Improving a minibinder against a tetratricopeptide repeat protein

The target is a tetratricopeptide repeat protein from Rhodobacterales.

Target sequence: MVSLIVAAFIYIPKYLDEEQRARDNSKGCKQYREFLQTAENWNKLGDTDQAKGVYNIAIDLFRKGKCTRIH

Starting binder sequence: SRRIEIIRELLRNILRYIIIILFSEDISPITRRAIYIRIKALIERVERELRELEERGEGPEESSLLRENLSSLIRLVDILFDN

All structures and effects on binding described here are computed predictions, not laboratory measurements.

Problem: With the starting design as the baseline, what does the swap L73M in binder helix 3 do?

Solution: The mutant ranks about the same, so leucine stays. Leucine rests against target F35, whereas the more flexible methionine only grazes target F35, W42 and Q50. Extra packing by binder L15 and F23 brings no net gain.

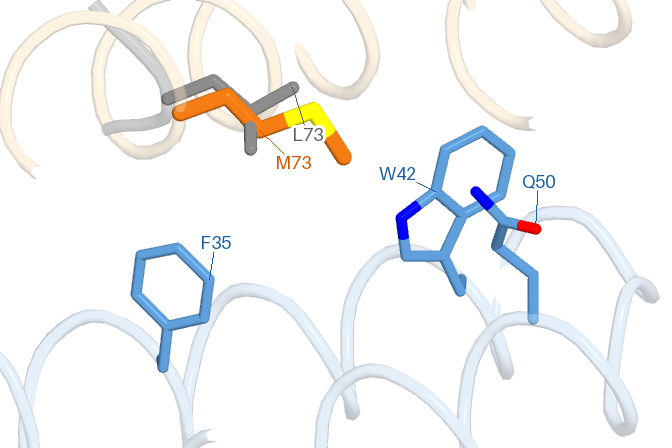
L73M near target F35, W42 and Q50, with the old side chain gray, the new one orange and target residues blue. Throughout, dashed lines are the polar contacts of just the one model drawn; some don't hold up in repeat predictions, and the text doesn't count them.

Problem: How does R75K, exchanging one positive side chain for another in helix 3, fare?

Solution: It is predicted to diminish binding and is dropped. Both residues form a salt bridge with target E34, but binder N69 loses its packing against target N41. Arginine's broad charged tip may hold the helix in a more favorable position.

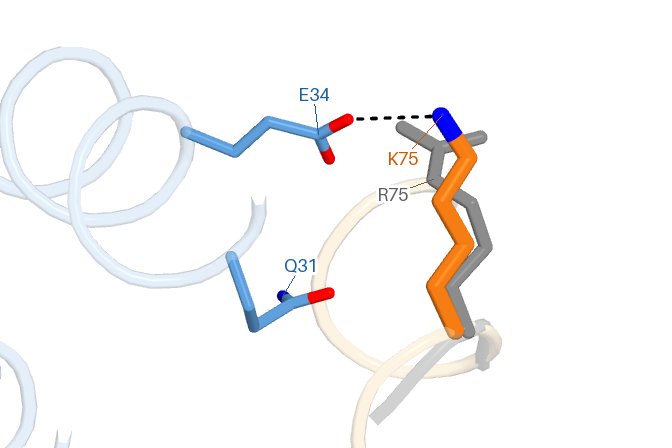
R75K with target Q31 and E34.

Problem: What happens when L11E puts an acid into helix 1?

Solution: The swap is predicted to boost binding and joins the baseline. Glutamate lies against target W42 just as leucine does, so the contacts do not explain the gain.

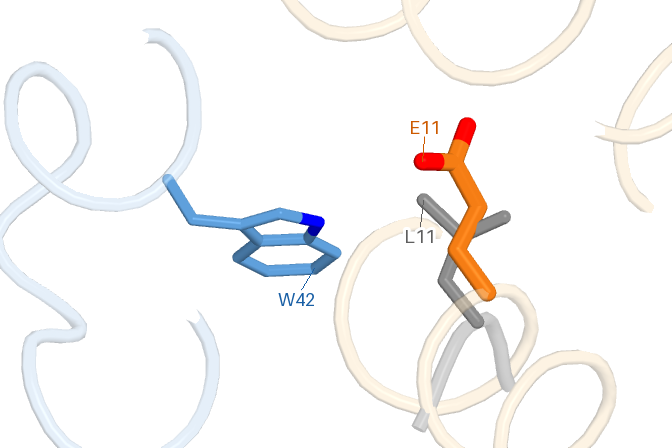
L11E beside target W42.

Problem: Does removing a helix 3 charge with E68Q matter?

Solution: The ranking holds steady, and E68 stays. Acid and amide both hydrogen bond to target N41, a neutral partner that needs no opposite charge.

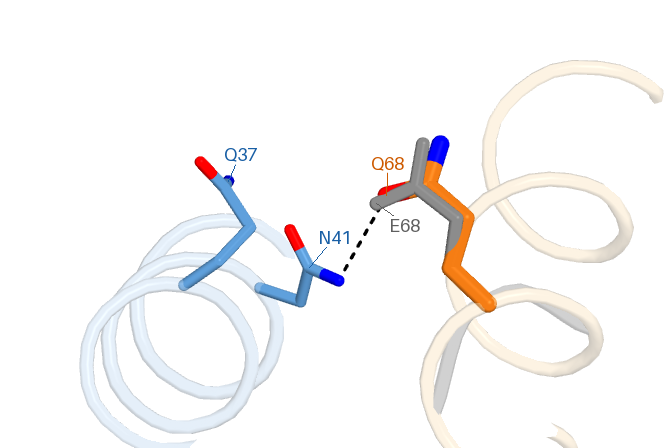
E68Q with target Q37 and N41.

Problem: What follows from shortening a helix 3 side chain with L65V?

Solution: The mutant is a far poorer predicted binder and is discarded. Valine keeps leucine's contacts with target N41, K44 and L45, but on helix 1, binder L15 leaves target W42, Q50 and V54 for F35. Valine is shorter and less suited to a helix, and accommodating it may shift the whole binder.

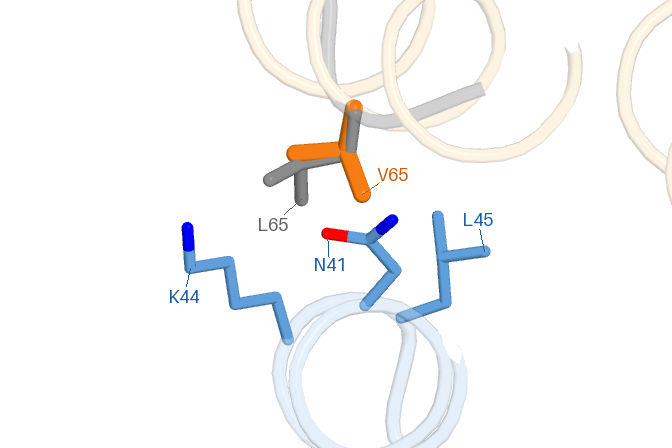
L65V with target N41, K44 and L45, the old binder laid onto the new pose.

Problem: How does I19T, a smaller and more polar residue in helix 1, compare?

Solution: It ranks higher, making the baseline L11E/I19T. Isoleucine presses against target I57, while threonine only brushes it, and binder F23 now reaches that residue. Less bulk here may let the aromatic ring settle in.

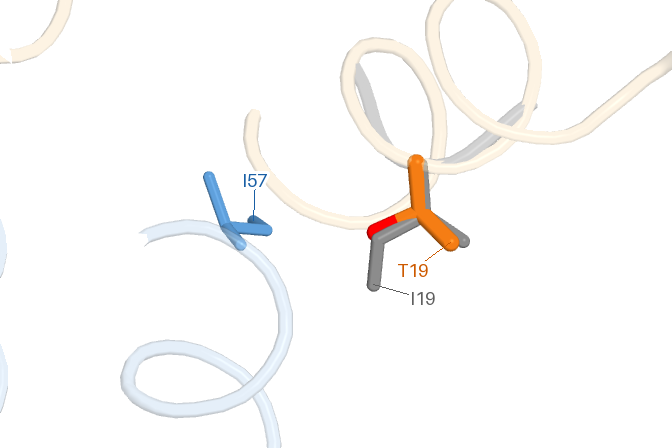
I19T beside target I57.

Problem: What does an aromatic ring in helix 3, through L76F, do?

Solution: It is expected to reduce affinity, so leucine stays. Phenylalanine keeps the packing with target Q31 and F35 and adds L61, but loses a backbone hydrogen bond with Q31. Binder F23 also parts from target I57, and binder L22 loses its backbone hydrogen bond with target K64. The ring may wedge the surfaces apart.

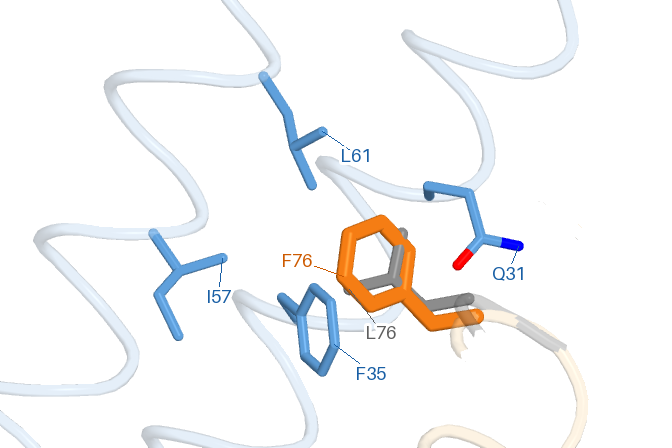
L76F among target Q31, F35, I57 and L61.

Problem: What happens when I18E puts an acid into helix 1?

Solution: The mutant ranks far worse and is dropped. Isoleucine only skims target I57, yet with glutamate the binder has no reliably predicted placement, leaving no contacts to compare. One possible cause is the cost of burying a charge near the target's nonpolar surface.

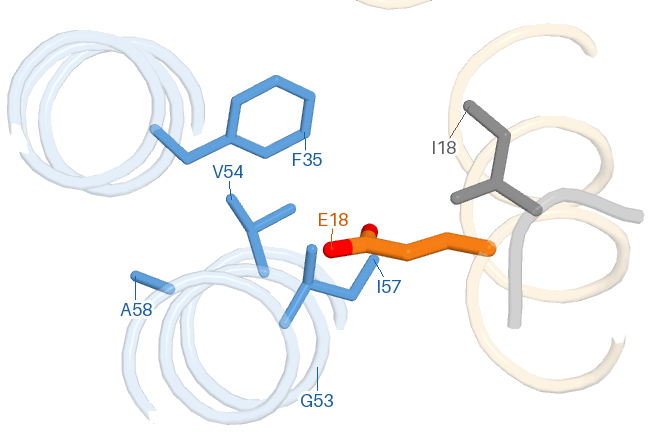
I18E laid onto the earlier design's pose, with target F35, G53, V54, I57 and A58.

Problem: How does E68Q in helix 3 fare now that the baseline carries I19T?

Solution: Predicted binding is again essentially unchanged, and glutamate remains. Either side chain supplies the hydrogen bond to target N41.

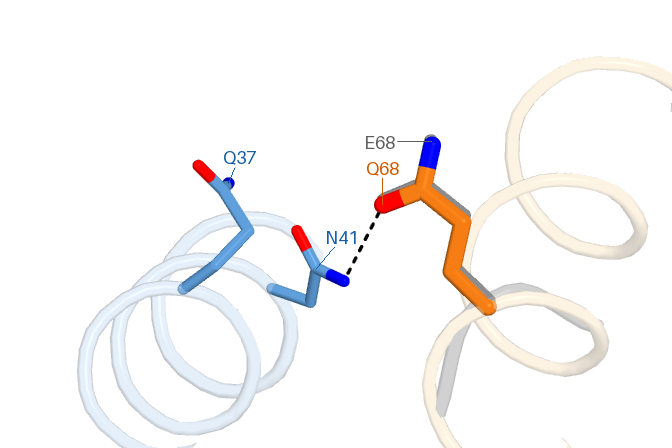
E68Q near target Q37 and N41.

Problem: What comes of trading charge for a nonpolar side chain with R8I in helix 1?

Solution: The mutant ranks level with the baseline, which keeps R8. Isoleucine preserves the contact with target W42 but gives up the salt bridge to target D47. That bridge may add little, perhaps because water competes for both charges.

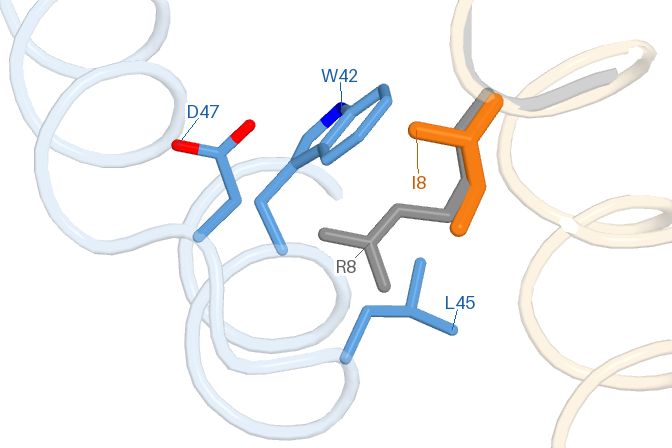
R8I with target W42, L45 and D47.

Problem: What does trimming a helix 1 side chain with L22A do?

Solution: It is predicted to diminish binding sharply and is not kept. Leucine sits against target I57 and shares a backbone hydrogen bond with target K64, while alanine hardly reaches either, or target D60. Across the interface, binder N69 loses its hydrogen bond to target N41 and trades target T38 for W42. The missing bulk seems to let the binder tilt.

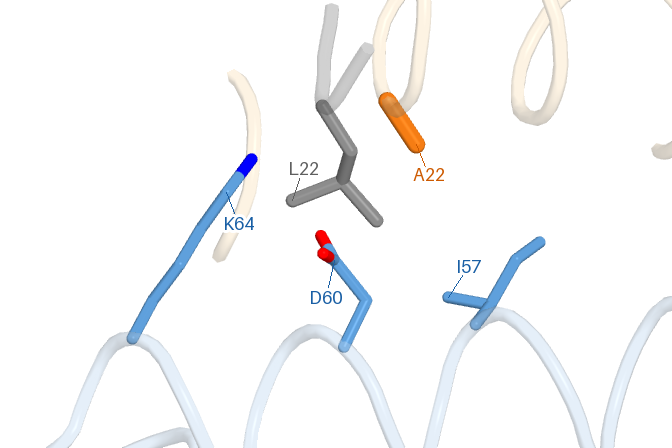
L22A with target I57, D60 and K64.

Problem: How does L73Y, a ring with a hydroxyl in helix 3, compare?

Solution: It is expected to enhance affinity, and the baseline becomes L11E/I19T/L73Y. Tyrosine keeps leucine's contact with target F35, extends to V54, and hydrogen bonds to W42 and Q50. Binder R8 and R12 gain backbone hydrogen bonds with target Q50, though binder L22 loses its own with target K64. A rigid ring with a polar tip appears to suit this partly polar site better than leucine or methionine.

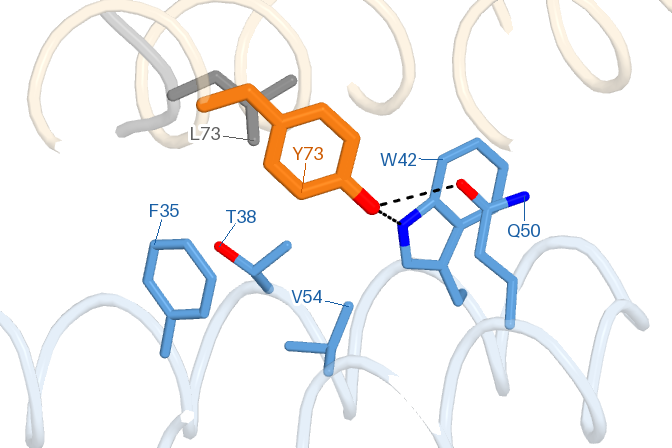
L73Y among target F35, T38, W42, Q50 and V54.

Problem: What does a tyrosine farther along helix 3, I79Y, do?

Solution: The ranking hardly moves, so isoleucine stays. Both residues lie against target K27 and Q31. Tyrosine adds target G28, and binder L76 picks up target Q31 and L61, but more contact does not always mean better predicted binding.

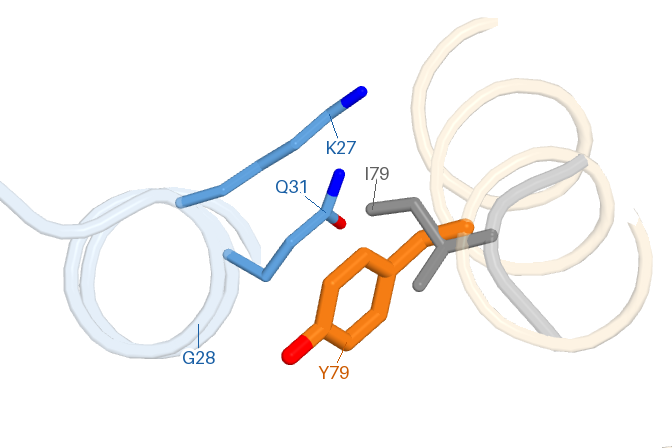
I79Y with target K27, G28 and Q31.

Problem: What happens if E11L restores the original leucine in helix 1?

Solution: The mutant is a comparable predicted binder, and E11 is retained. Both side chains touch target W42. Glutamate's earlier advantage does not show here, so it may depend on the rest of the sequence.

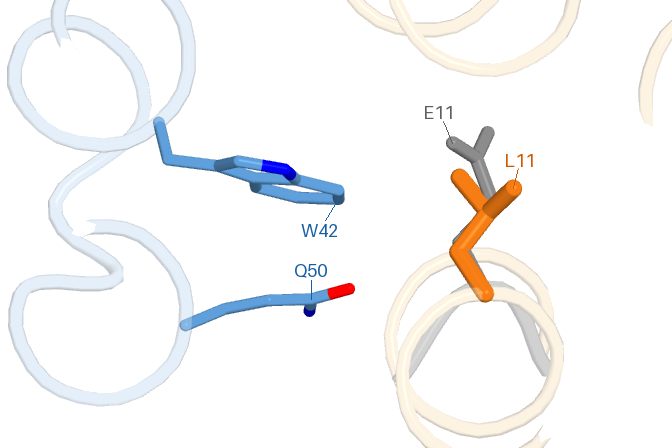
E11L with target W42 and Q50.

Problem: How does adding an acid to helix 3 with S72D fare?

Solution: It ranks lower and is set aside. Serine nestles against target E34 and hydrogen bonds to target T38. Aspartate keeps that bond but brings its negative charge close to E34, and repulsion is the likely cost. Binder R75 also loses its packing against that glutamate.

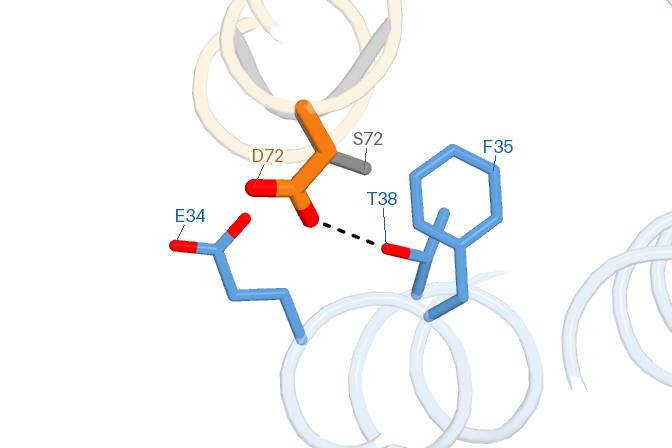
S72D with target E34, F35 and T38.

Problem: What does R8I in helix 1 do with binder Y73 in place?

Solution: Expected affinity stays about the same, and arginine remains. Isoleucine still meets target W42 but forfeits the salt bridge to D47 and the backbone hydrogen bond with Q50. Other contacts reshuffle, and gains such as binder L15 against target W42 may offset the losses.

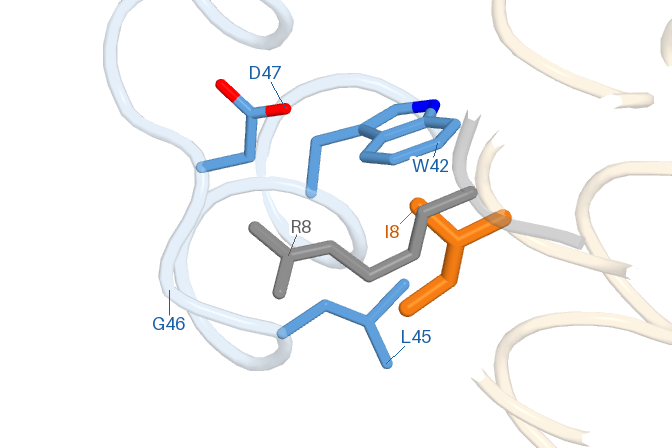
R8I near target W42, L45, G46 and D47.

Problem: Does neutralizing an acid in binder helix 2 with E47Q matter?

Solution: The mutant ranks much as the baseline does and is not adopted. Neither residue makes lasting contact with the target, which fits the lack of effect.

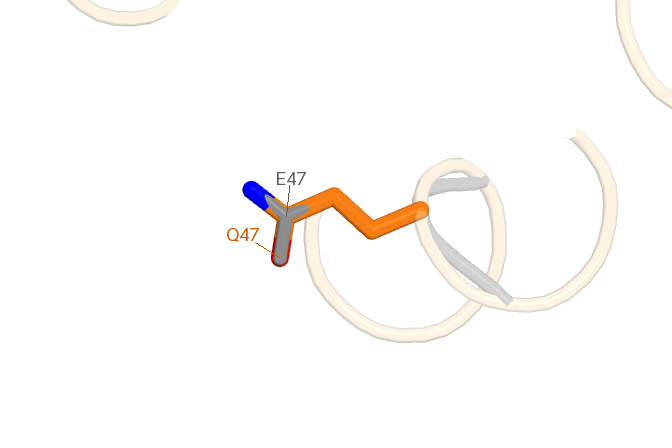
E47Q, with no target residue close enough to draw.

Problem: What follows from removing a helix 3 hydroxyl with S72A?

Solution: Predicted binding is little changed, so serine stays. Alanine remains against target E34 but cannot hydrogen bond to target T38. Since aspartate keeps that bond and ranks lower, avoiding negative charge seems to matter more than the bond.

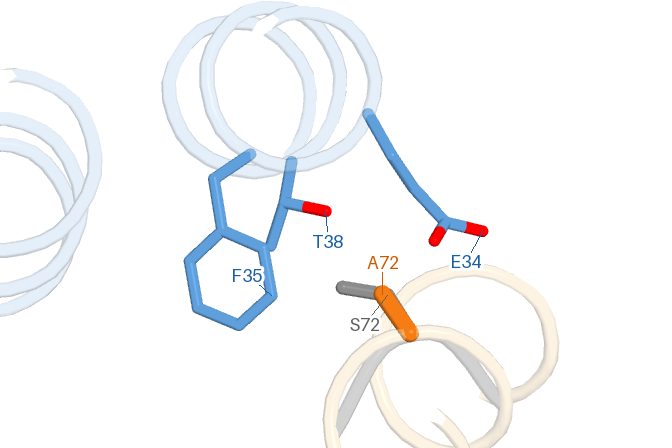
S72A with target E34, F35 and T38.

Problem: How does N69Y, a larger side chain in helix 3, compare?

Solution: It ranks far lower, and asparagine stays. Asparagine fits among target T38, N41 and W42 and hydrogen bonds to N41. Tyrosine yields no dependable bound arrangement, plausibly because its ring is too large for that space.

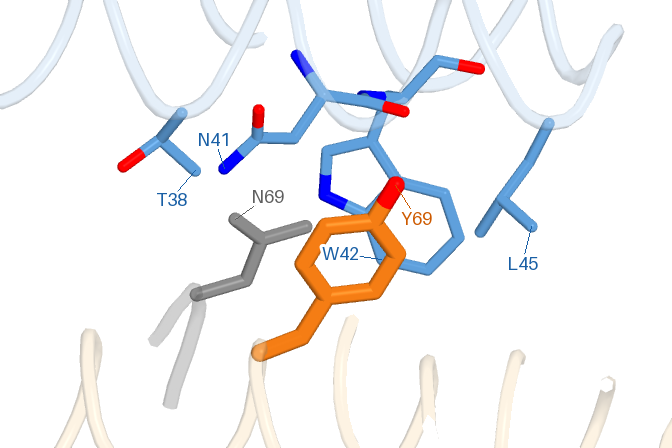
N69Y laid onto the earlier design's pose, with target T38, N41, W42 and L45.

The best design is L11E/I19T/L73Y, which ranks far higher than the start and has a confidently predicted interface.

Final binder sequence: SRRIEIIRELERNILRYITIILFSEDISPITRRAIYIRIKALIERVERELRELEERGEGPEESSLLRENLSSYIRLVDILFDN

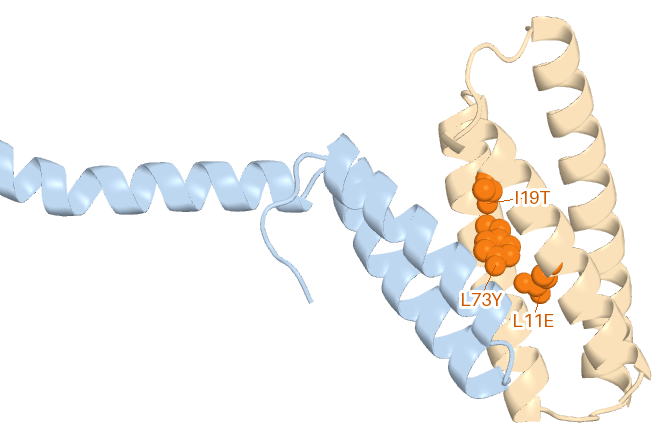
The final complex, with the target pale blue, the binder pale orange and side chains that differ from the start as orange spheres.

The predictions favor a binder whose helices 1 and 3 cover the target's nonpolar F35, W42, L45, V54 and I57. Binder positions 22, 65 and 76 favor leucine over the alternatives tried, and binder L15, F23 and L66 add packing, though they are never swapped. Position 73 does best with tyrosine, which combines packing with hydrogen bonds, and position 19 prefers threonine to isoleucine.

Among the binder's polar contacts, the predictions favor a compact asparagine at 69 facing target N41, arginine at 75 facing target E34, and a small, uncharged residue at 72. Binder positions 8, 47, 68 and 79 tolerate the swaps tried, as does 11 in the final design. The changes to avoid are acids at binder positions 18 and 72, shorter side chains at 22 and 65, lysine at 75, and aromatic rings at 69 and 76.